# Editing a minibinder against an actinomycete heme-binding protein

The target was a heme-binding protein from Actinomycetes, possibly a single domain of it.

Target sequence: MAKLPLKPRLIAPVVEEVMAVARRSAALHGESFTIAIVDETTTPRALFRMDSADILTVDLALGKARLVASNGMPSRLWRKIAADDPYLGLTVPTALDRVLQGAVLFGGGYPFKVDGTIVGGIGVSGGNETEDDEVARAGLAAIPEADQFTKDDAAPLKASDGN

Starting binder sequence: MTELERAQMKYDAAADEFSAQEEVLKDHDIILQYIYDFSVYRMKARRILRESQDEEEKEQARELIEKASDILERVYDAAVKVNPAYDPFFPRR

In silico complex, binder last:
Amino acid sequence: MAKLPLKPRLIAPVVEEVMAVARRSAALHGESFTIAIVDETTTPRALFRMDSADILTVDLALGKARLVASNGMPSRLWRKIAADDPYLGLTVPTALDRVLQGAVLFGGGYPFKVDGTIVGGIGVSGGNETEDDEVARAGLAAIPEADQFTKDDAAPLKASDGN
Amino acid sequence: MTELERAQMKYDAAADEFSAQEEVLKDHDIILQYIYDFSVYRMKARRILRESQDEEEKEQARELIEKASDILERVYDAAVKVNPAYDPFFPRR
């Protein structure tokens, strides 16, 4: 008799809170952003485009969100991987386009990981890469049980620091 | 400060930073970040050029588009210098 484990789920009130926090962070930069939130299937759960965000930021934000939800790594880490292997940097977005509908290998995306399980992701575009990353990381912070990241690392800032 | 003035200010800061290290820059990660950032400033200027009703603002947007396109060629050259595999994929002028 097989038994499927239970897993955390990205419910609408959490999506709304992540979006609200990310939008407040976005307002502090004086830029216009698009913020995308996807679930663990990389299916959109929310999209918010500020009035002056270029139409291209929609696909960029979604591409970042989908990438991070698919693999559990911040999109900025993928930029570093692409820098170390230009062949991967040129081929991964193309190869994943059919599956992820446009992977984006630049900063501004963070996965929602809870107890080793990916439950979704956030992607942000509209500022420079540092600004996109800060807004996305702020949105992630609305889920305190999810793994947190610094701007400089690929490793989470897990509750292990609060032993 | 208008959106275009902000984009111009951020472009100028990034352009100064890149120019100061351009000749010795070998870090692919940093080079790719410049590609992203300069492309964003150009994207904003293109949108403003498309949407603005102010002829002076449109002319300033055209100038920023030209500057960002010019510096992107230099950033692409920096990337190709570090690794020639990048060259076929950059949108050259």

Every structure and outcome here came from computational prediction, and no binding was measured.

Mutant 1. The first edit was tyrosine 41 to leucine, in the binder's second helix, where the tyrosine lay against target Asn128 and hydrogen-bonded to it. The mutant scored below the starting design, which remained the running best. Leucine found no lasting contact, and binder Lys44 lost its hydrogen bond to the backbone of target Gly126. A shorter side chain with no hydroxyl probably could not engage this polar loop.

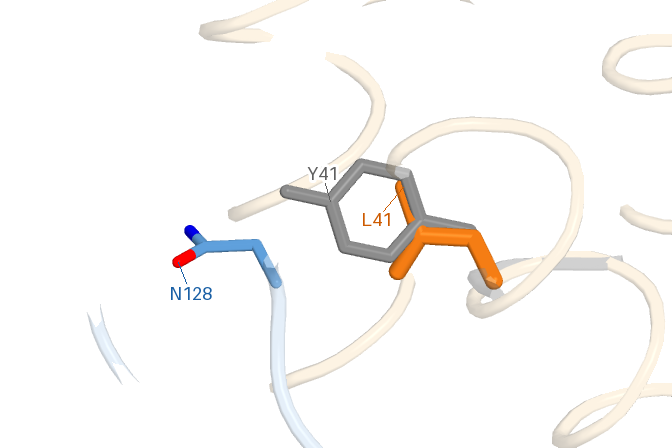
Tyrosine 41 to leucine near target Asn128, with the old side chain gray, the new one orange and target residues blue. These views use one predicted model apiece and draw its polar contacts as dashes; the text counts only contacts that most of the models share.

Mutant 2. Valine 40 to serine changed a second-helix residue that only grazed target Gly126, Gly127 and Asn128. It scored about level with the running best and was not kept. Serine hydrogen-bonded to the Gly127 backbone, but such a bond may merely replace one made with water.

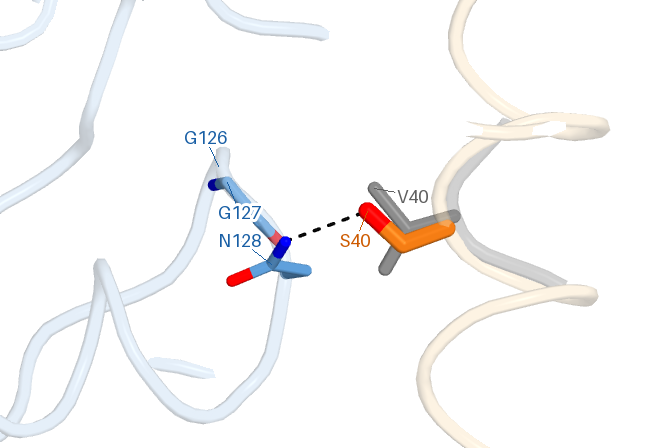
Valine 40 to serine, with target Gly126, Gly127 and Asn128.

Mutant 3. Earlier in that helix, leucine 32 to asparagine replaced a side chain resting on target Arg79, Ala82 and Ala83. This mutant was expected to be a stronger binder and became the running best. Asparagine stayed against Arg79 while its neighbors adjusted. Binder Asp29 gained a backbone hydrogen bond with target Arg79, Gln33 bonded to target Arg76, and Tyr36 settled against target Asp132. Binder Asp37 no longer sat close to the like charge of target Glu129, although His28 lost its bond to target Ala83 and Asp29 left target Lys80. A polar residue may have let the helix seat better on this charged surface.

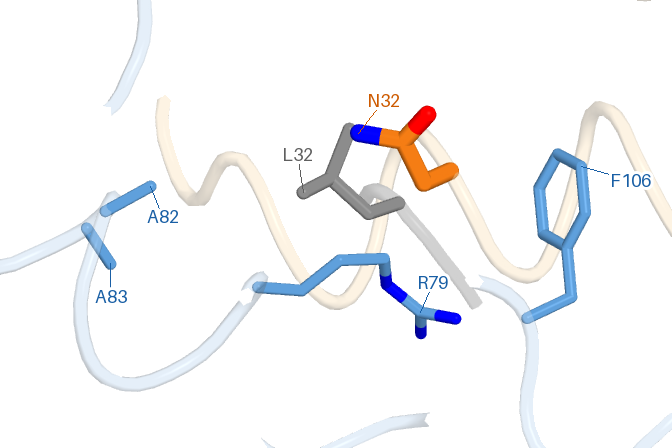
Leucine 32 to asparagine, with target Arg79, Ala82, Ala83 and Phe106.

Mutant 4. Alanine 79 to glutamine altered a position in the binder's third helix with no persistent target contact. The prediction was for a weaker binder than the running best. Glutamine brushed target Gly89 and Pro93, and binder Tyr86 gained contact with target Gly89 and Leu90. However, binder Phe89 left target Leu60 and Val104, and Tyr36 left target Asp132. The larger side chain may have shifted the binder away from more useful packing.

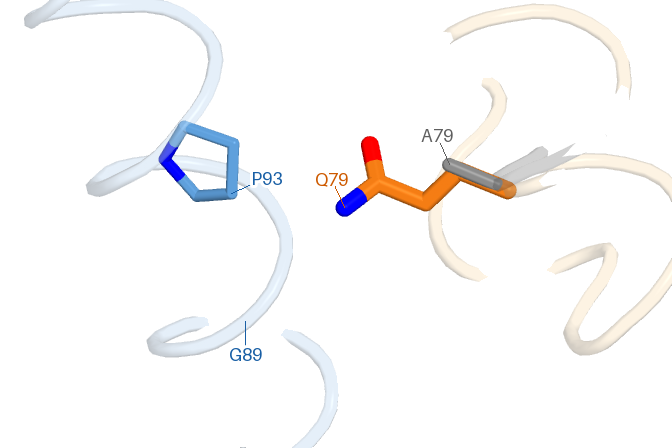
Alanine 79 to glutamine near target Gly89 and Pro93, with the old binder laid onto the new pose.

Mutant 5. In the binder's closing loop, alanine 85 to serine changed a residue that just reached target Leu90. Predicted binding was essentially unchanged, and the running best stood. Serine made no regular contact, suggesting that the original touch mattered little.

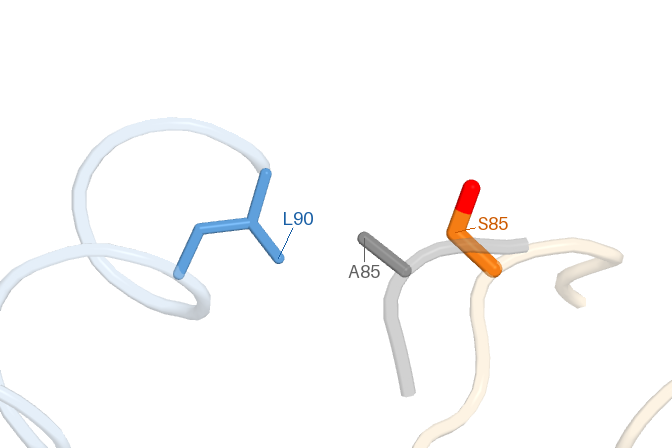
Alanine 85 to serine, with target Leu90.

Mutant 6. Arginine 50 to histidine replaced a second-helix residue that formed a salt bridge with target Asp54. The mutant scored below the running best. Histidine did not hold on to the target, though binder Ala85 now rested on target Leu90. Being shorter and mostly uncharged, histidine was probably a poor partner for the aspartate.

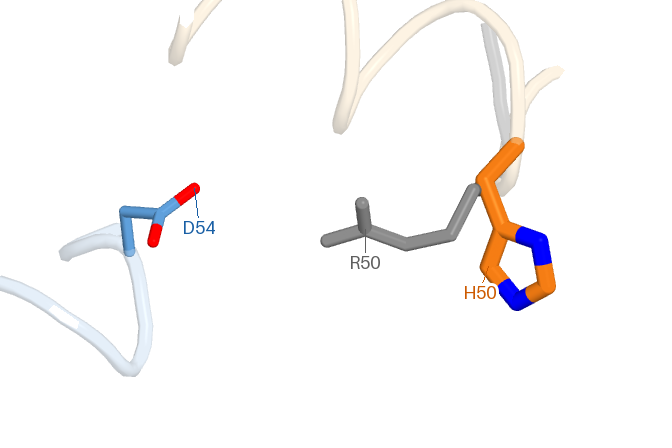
Arginine 50 to histidine, with target Asp54.

Mutant 7. Arginine 6 to aspartate reversed a charge in the first helix, where the arginine lay on target Gly30 and hydrogen-bonded to its backbone. The mutant scored about the same as the running best and was set aside. Aspartate had no stable contact, binder Lys10 and Lys44 lost their salt bridges to target Glu31, and Tyr36 left target Asp132. Binder Ala85 gained packing on target Leu90. These exposed salt bridges may have been worth little, but the contacts did not readily explain the tolerance.

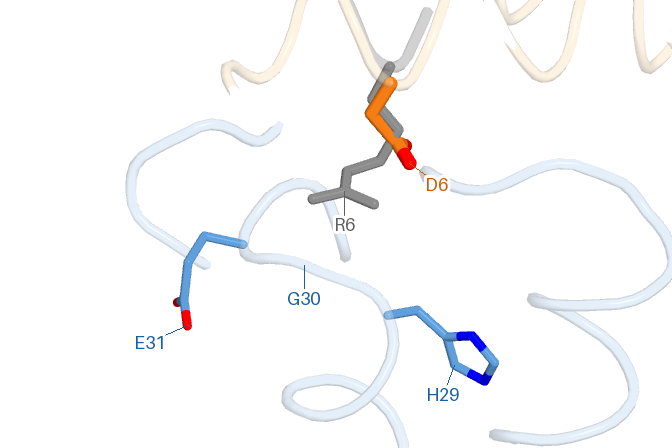
Arginine 6 to aspartate, with target His29, Gly30 and Glu31.

Mutant 8. Tyrosine 36 to asparagine changed the middle of the second helix. The tyrosine hydrogen-bonded to target Lys64, Ser125 and Asp132, and packed against Lys64, Phe106, Asn128, Glu129 and Asp132. This mutant was expected to be a weaker binder than the running best. Asparagine touched only Phe106 and Glu129. Although polar, it was apparently too short to reach the hydrogen-bonding partners.

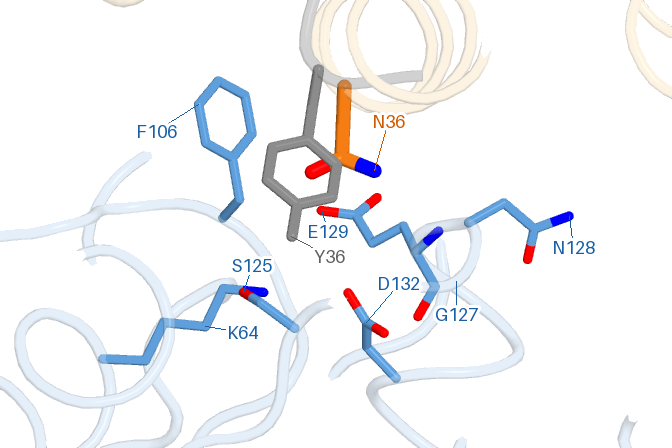
Tyrosine 36 to asparagine, with target residues including Lys64, Phe106, Ser125 and Asp132.

Mutant 9. Phenylalanine 90 to arginine replaced a ring in the closing loop that lay on target Leu60 and Phe106. The result scored below the running best. Arginine found no settled contact, and neighboring binder Phe89 came away from target Leu60, Val104 and Phe106. The rings likely worked together to cover a hydrophobic patch that a charged side chain did not suit.

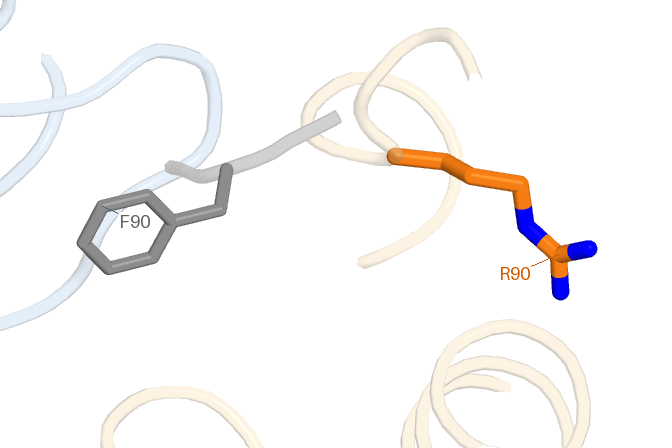
Phenylalanine 90 to arginine, with the old binder laid onto the new pose and no target residue close enough to draw.

Mutant 10. Aspartate 29 to proline changed an early residue of the second helix, which had salt bridges to target Arg76 and Arg79 and a backbone hydrogen bond with the latter. The mutant was on a par with the running best and was not carried forward. Proline rested on target Lys80 instead, and binder Gln33 lost its bond to Arg76. Proline is often tolerated near the start of a helix, and its packing may have offset the lost polar contacts.

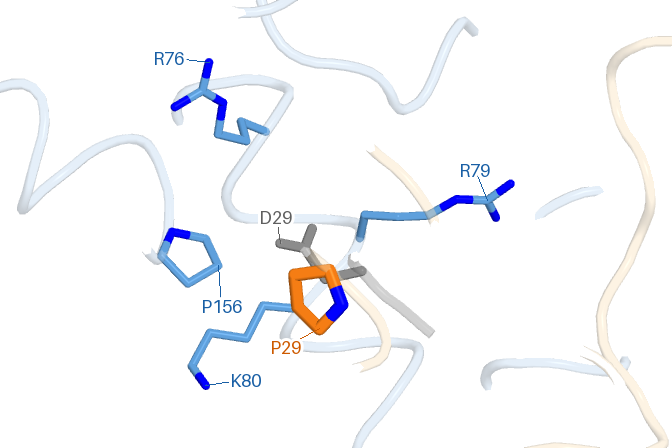
Aspartate 29 to proline, with target Arg76, Arg79, Lys80 and Pro156.

Mutant 11. Tyrosine 36 to glycine removed the side chain that reached target Lys64, Ser125 and Asp132 and lay along Phe106, Asn128 and Glu129. This mutant scored far below the running best. Glycine only skimmed Phe106. Binder Gln33 lost target Arg76 and Phe89 lost target Val104, while Ala85 gained target Leu90. Asparagine had at least preserved some packing, whereas glycine probably left the site empty and may also have loosened the helix.

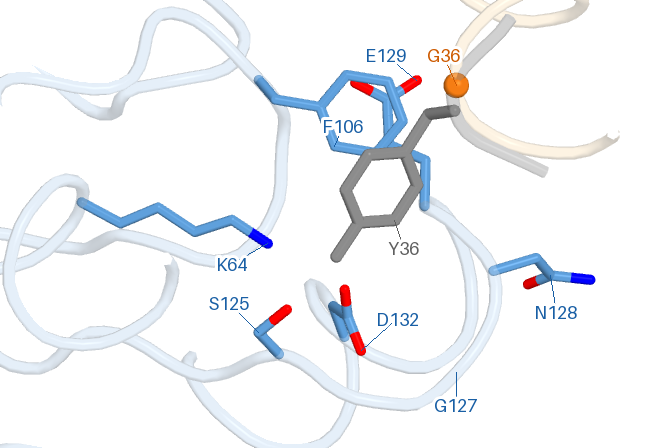
Tyrosine 36 to glycine, with target residues including Lys64, Phe106, Ser125 and Asp132.

Mutant 12. Arginine 47 to proline replaced a second-helix residue that leaned on target Ser52 and hydrogen-bonded to its backbone. Expected binding hardly moved, so the running best was retained. Proline lightly touched target Asp54, binder Arg50 lost its salt bridge to that residue, and Asp29 gained contact with target Lys80. The tolerance was hard to explain, since proline usually disrupts a helix here. It also suggested that losing the salt bridge was not the whole story in mutant 6.

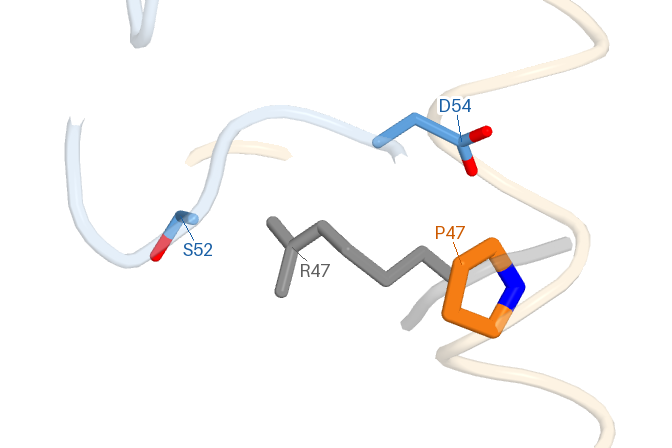
Arginine 47 to proline, with target Ser52 and Asp54.

Mutant 13. Glutamate 17 to alanine changed a first-helix residue with no sustained target contact. The mutant scored above the running best and took its place. Alanine made no lasting contact either, so the interface offered no explanation. Its preference for helices, or the removal of a negative charge, may have helped indirectly.

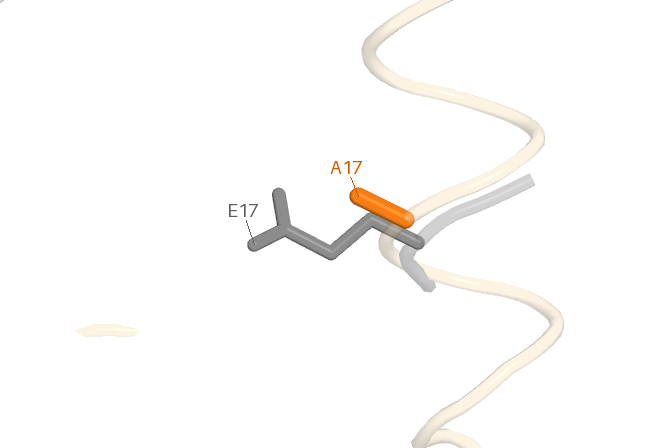
Glutamate 17 to alanine, with no target residue close enough to draw.

Mutant 14. Arginine 6 to asparagine again replaced the residue that packed on target Gly30 and bonded to its backbone, now with Ala17 present. A weaker binder than the running best was predicted. Asparagine hydrogen-bonded to target Glu31 instead. Since aspartate had given up the Gly30 contacts without penalty in the earlier background, their loss alone could not account for this result.

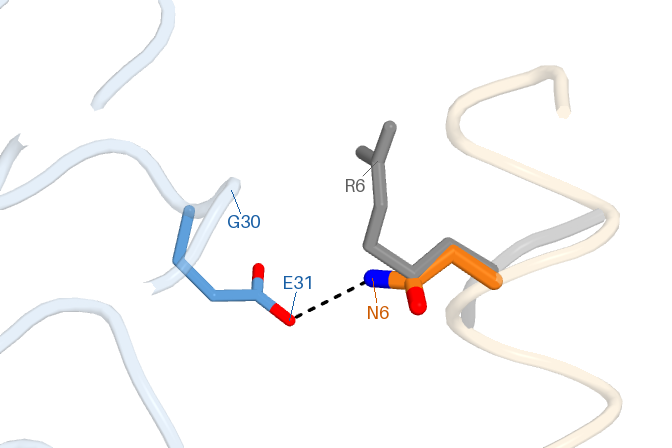
Arginine 6 to asparagine, with target Gly30 and Glu31.

Mutant 15. Tyrosine 41 to leucine was repeated in the design carrying Asn32 and Ala17, where the tyrosine still packed and hydrogen-bonded with target Asn128. It scored below the running best. Leucine again failed to engage, binder Lys44 lost its bond to target Gly126, and Met43 left target Asp54. The repeat supported the idea that tyrosine helped hold the helix against this loop.

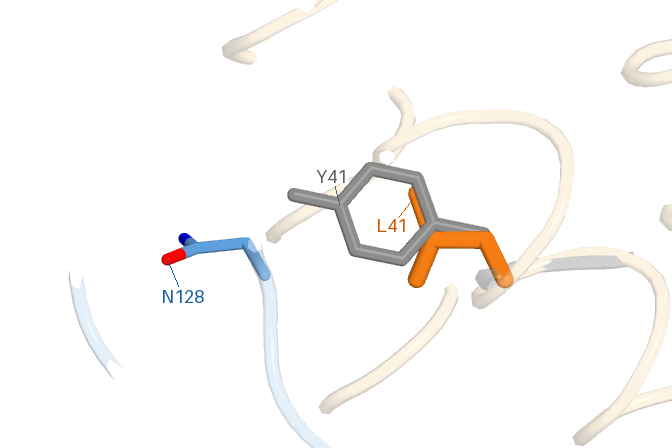
Tyrosine 41 to leucine, with target Asn128.

The best design overall was mutant 13, combining leucine 32 to asparagine with glutamate 17 to alanine. It was expected to be a far stronger binder than the starting design, and its interface was modelled with confidence.

Final binder sequence: MTELERAQMKYDAAADAFSAQEEVLKDHDIINQYIYDFSVYRMKARRILRESQDEEEKEQARELIEKASDILERVYDAAVKVNPAYDPFFPRR

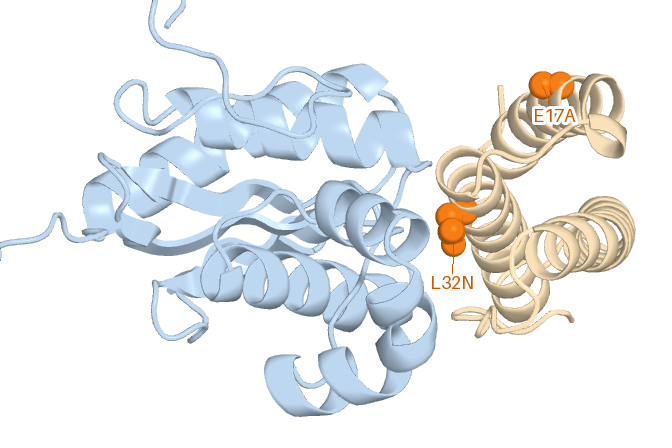
The final complex, with the target pale blue, the binder pale orange and side chains that differ from the start as orange spheres.

For this target, the predictions favored an interface carried by the binder's second helix and the aromatic rings of its closing loop. Position 36 needed a long aromatic side chain with a polar tip, reaching target Lys64, Ser125 and Asp132. Tyrosine also suited position 41 beside target Asn128, while Phe89 and Phe90 covered the hydrophobic patch of target Leu60, Val104 and Phe106. Asparagine was preferred to leucine at 32 near target Arg79, arginine to histidine at 50 near target Asp54, and alanine to glutamate at 17, away from the interface.

The predictions argued against shrinking Tyr36, putting leucine at 41, charging position 90, enlarging Ala79 to glutamine or placing asparagine at 6. Binder positions 29, 40, 47 and 85 each tolerated the substitution tried, and a new hydrogen bond alone was no guarantee of stronger predicted binding.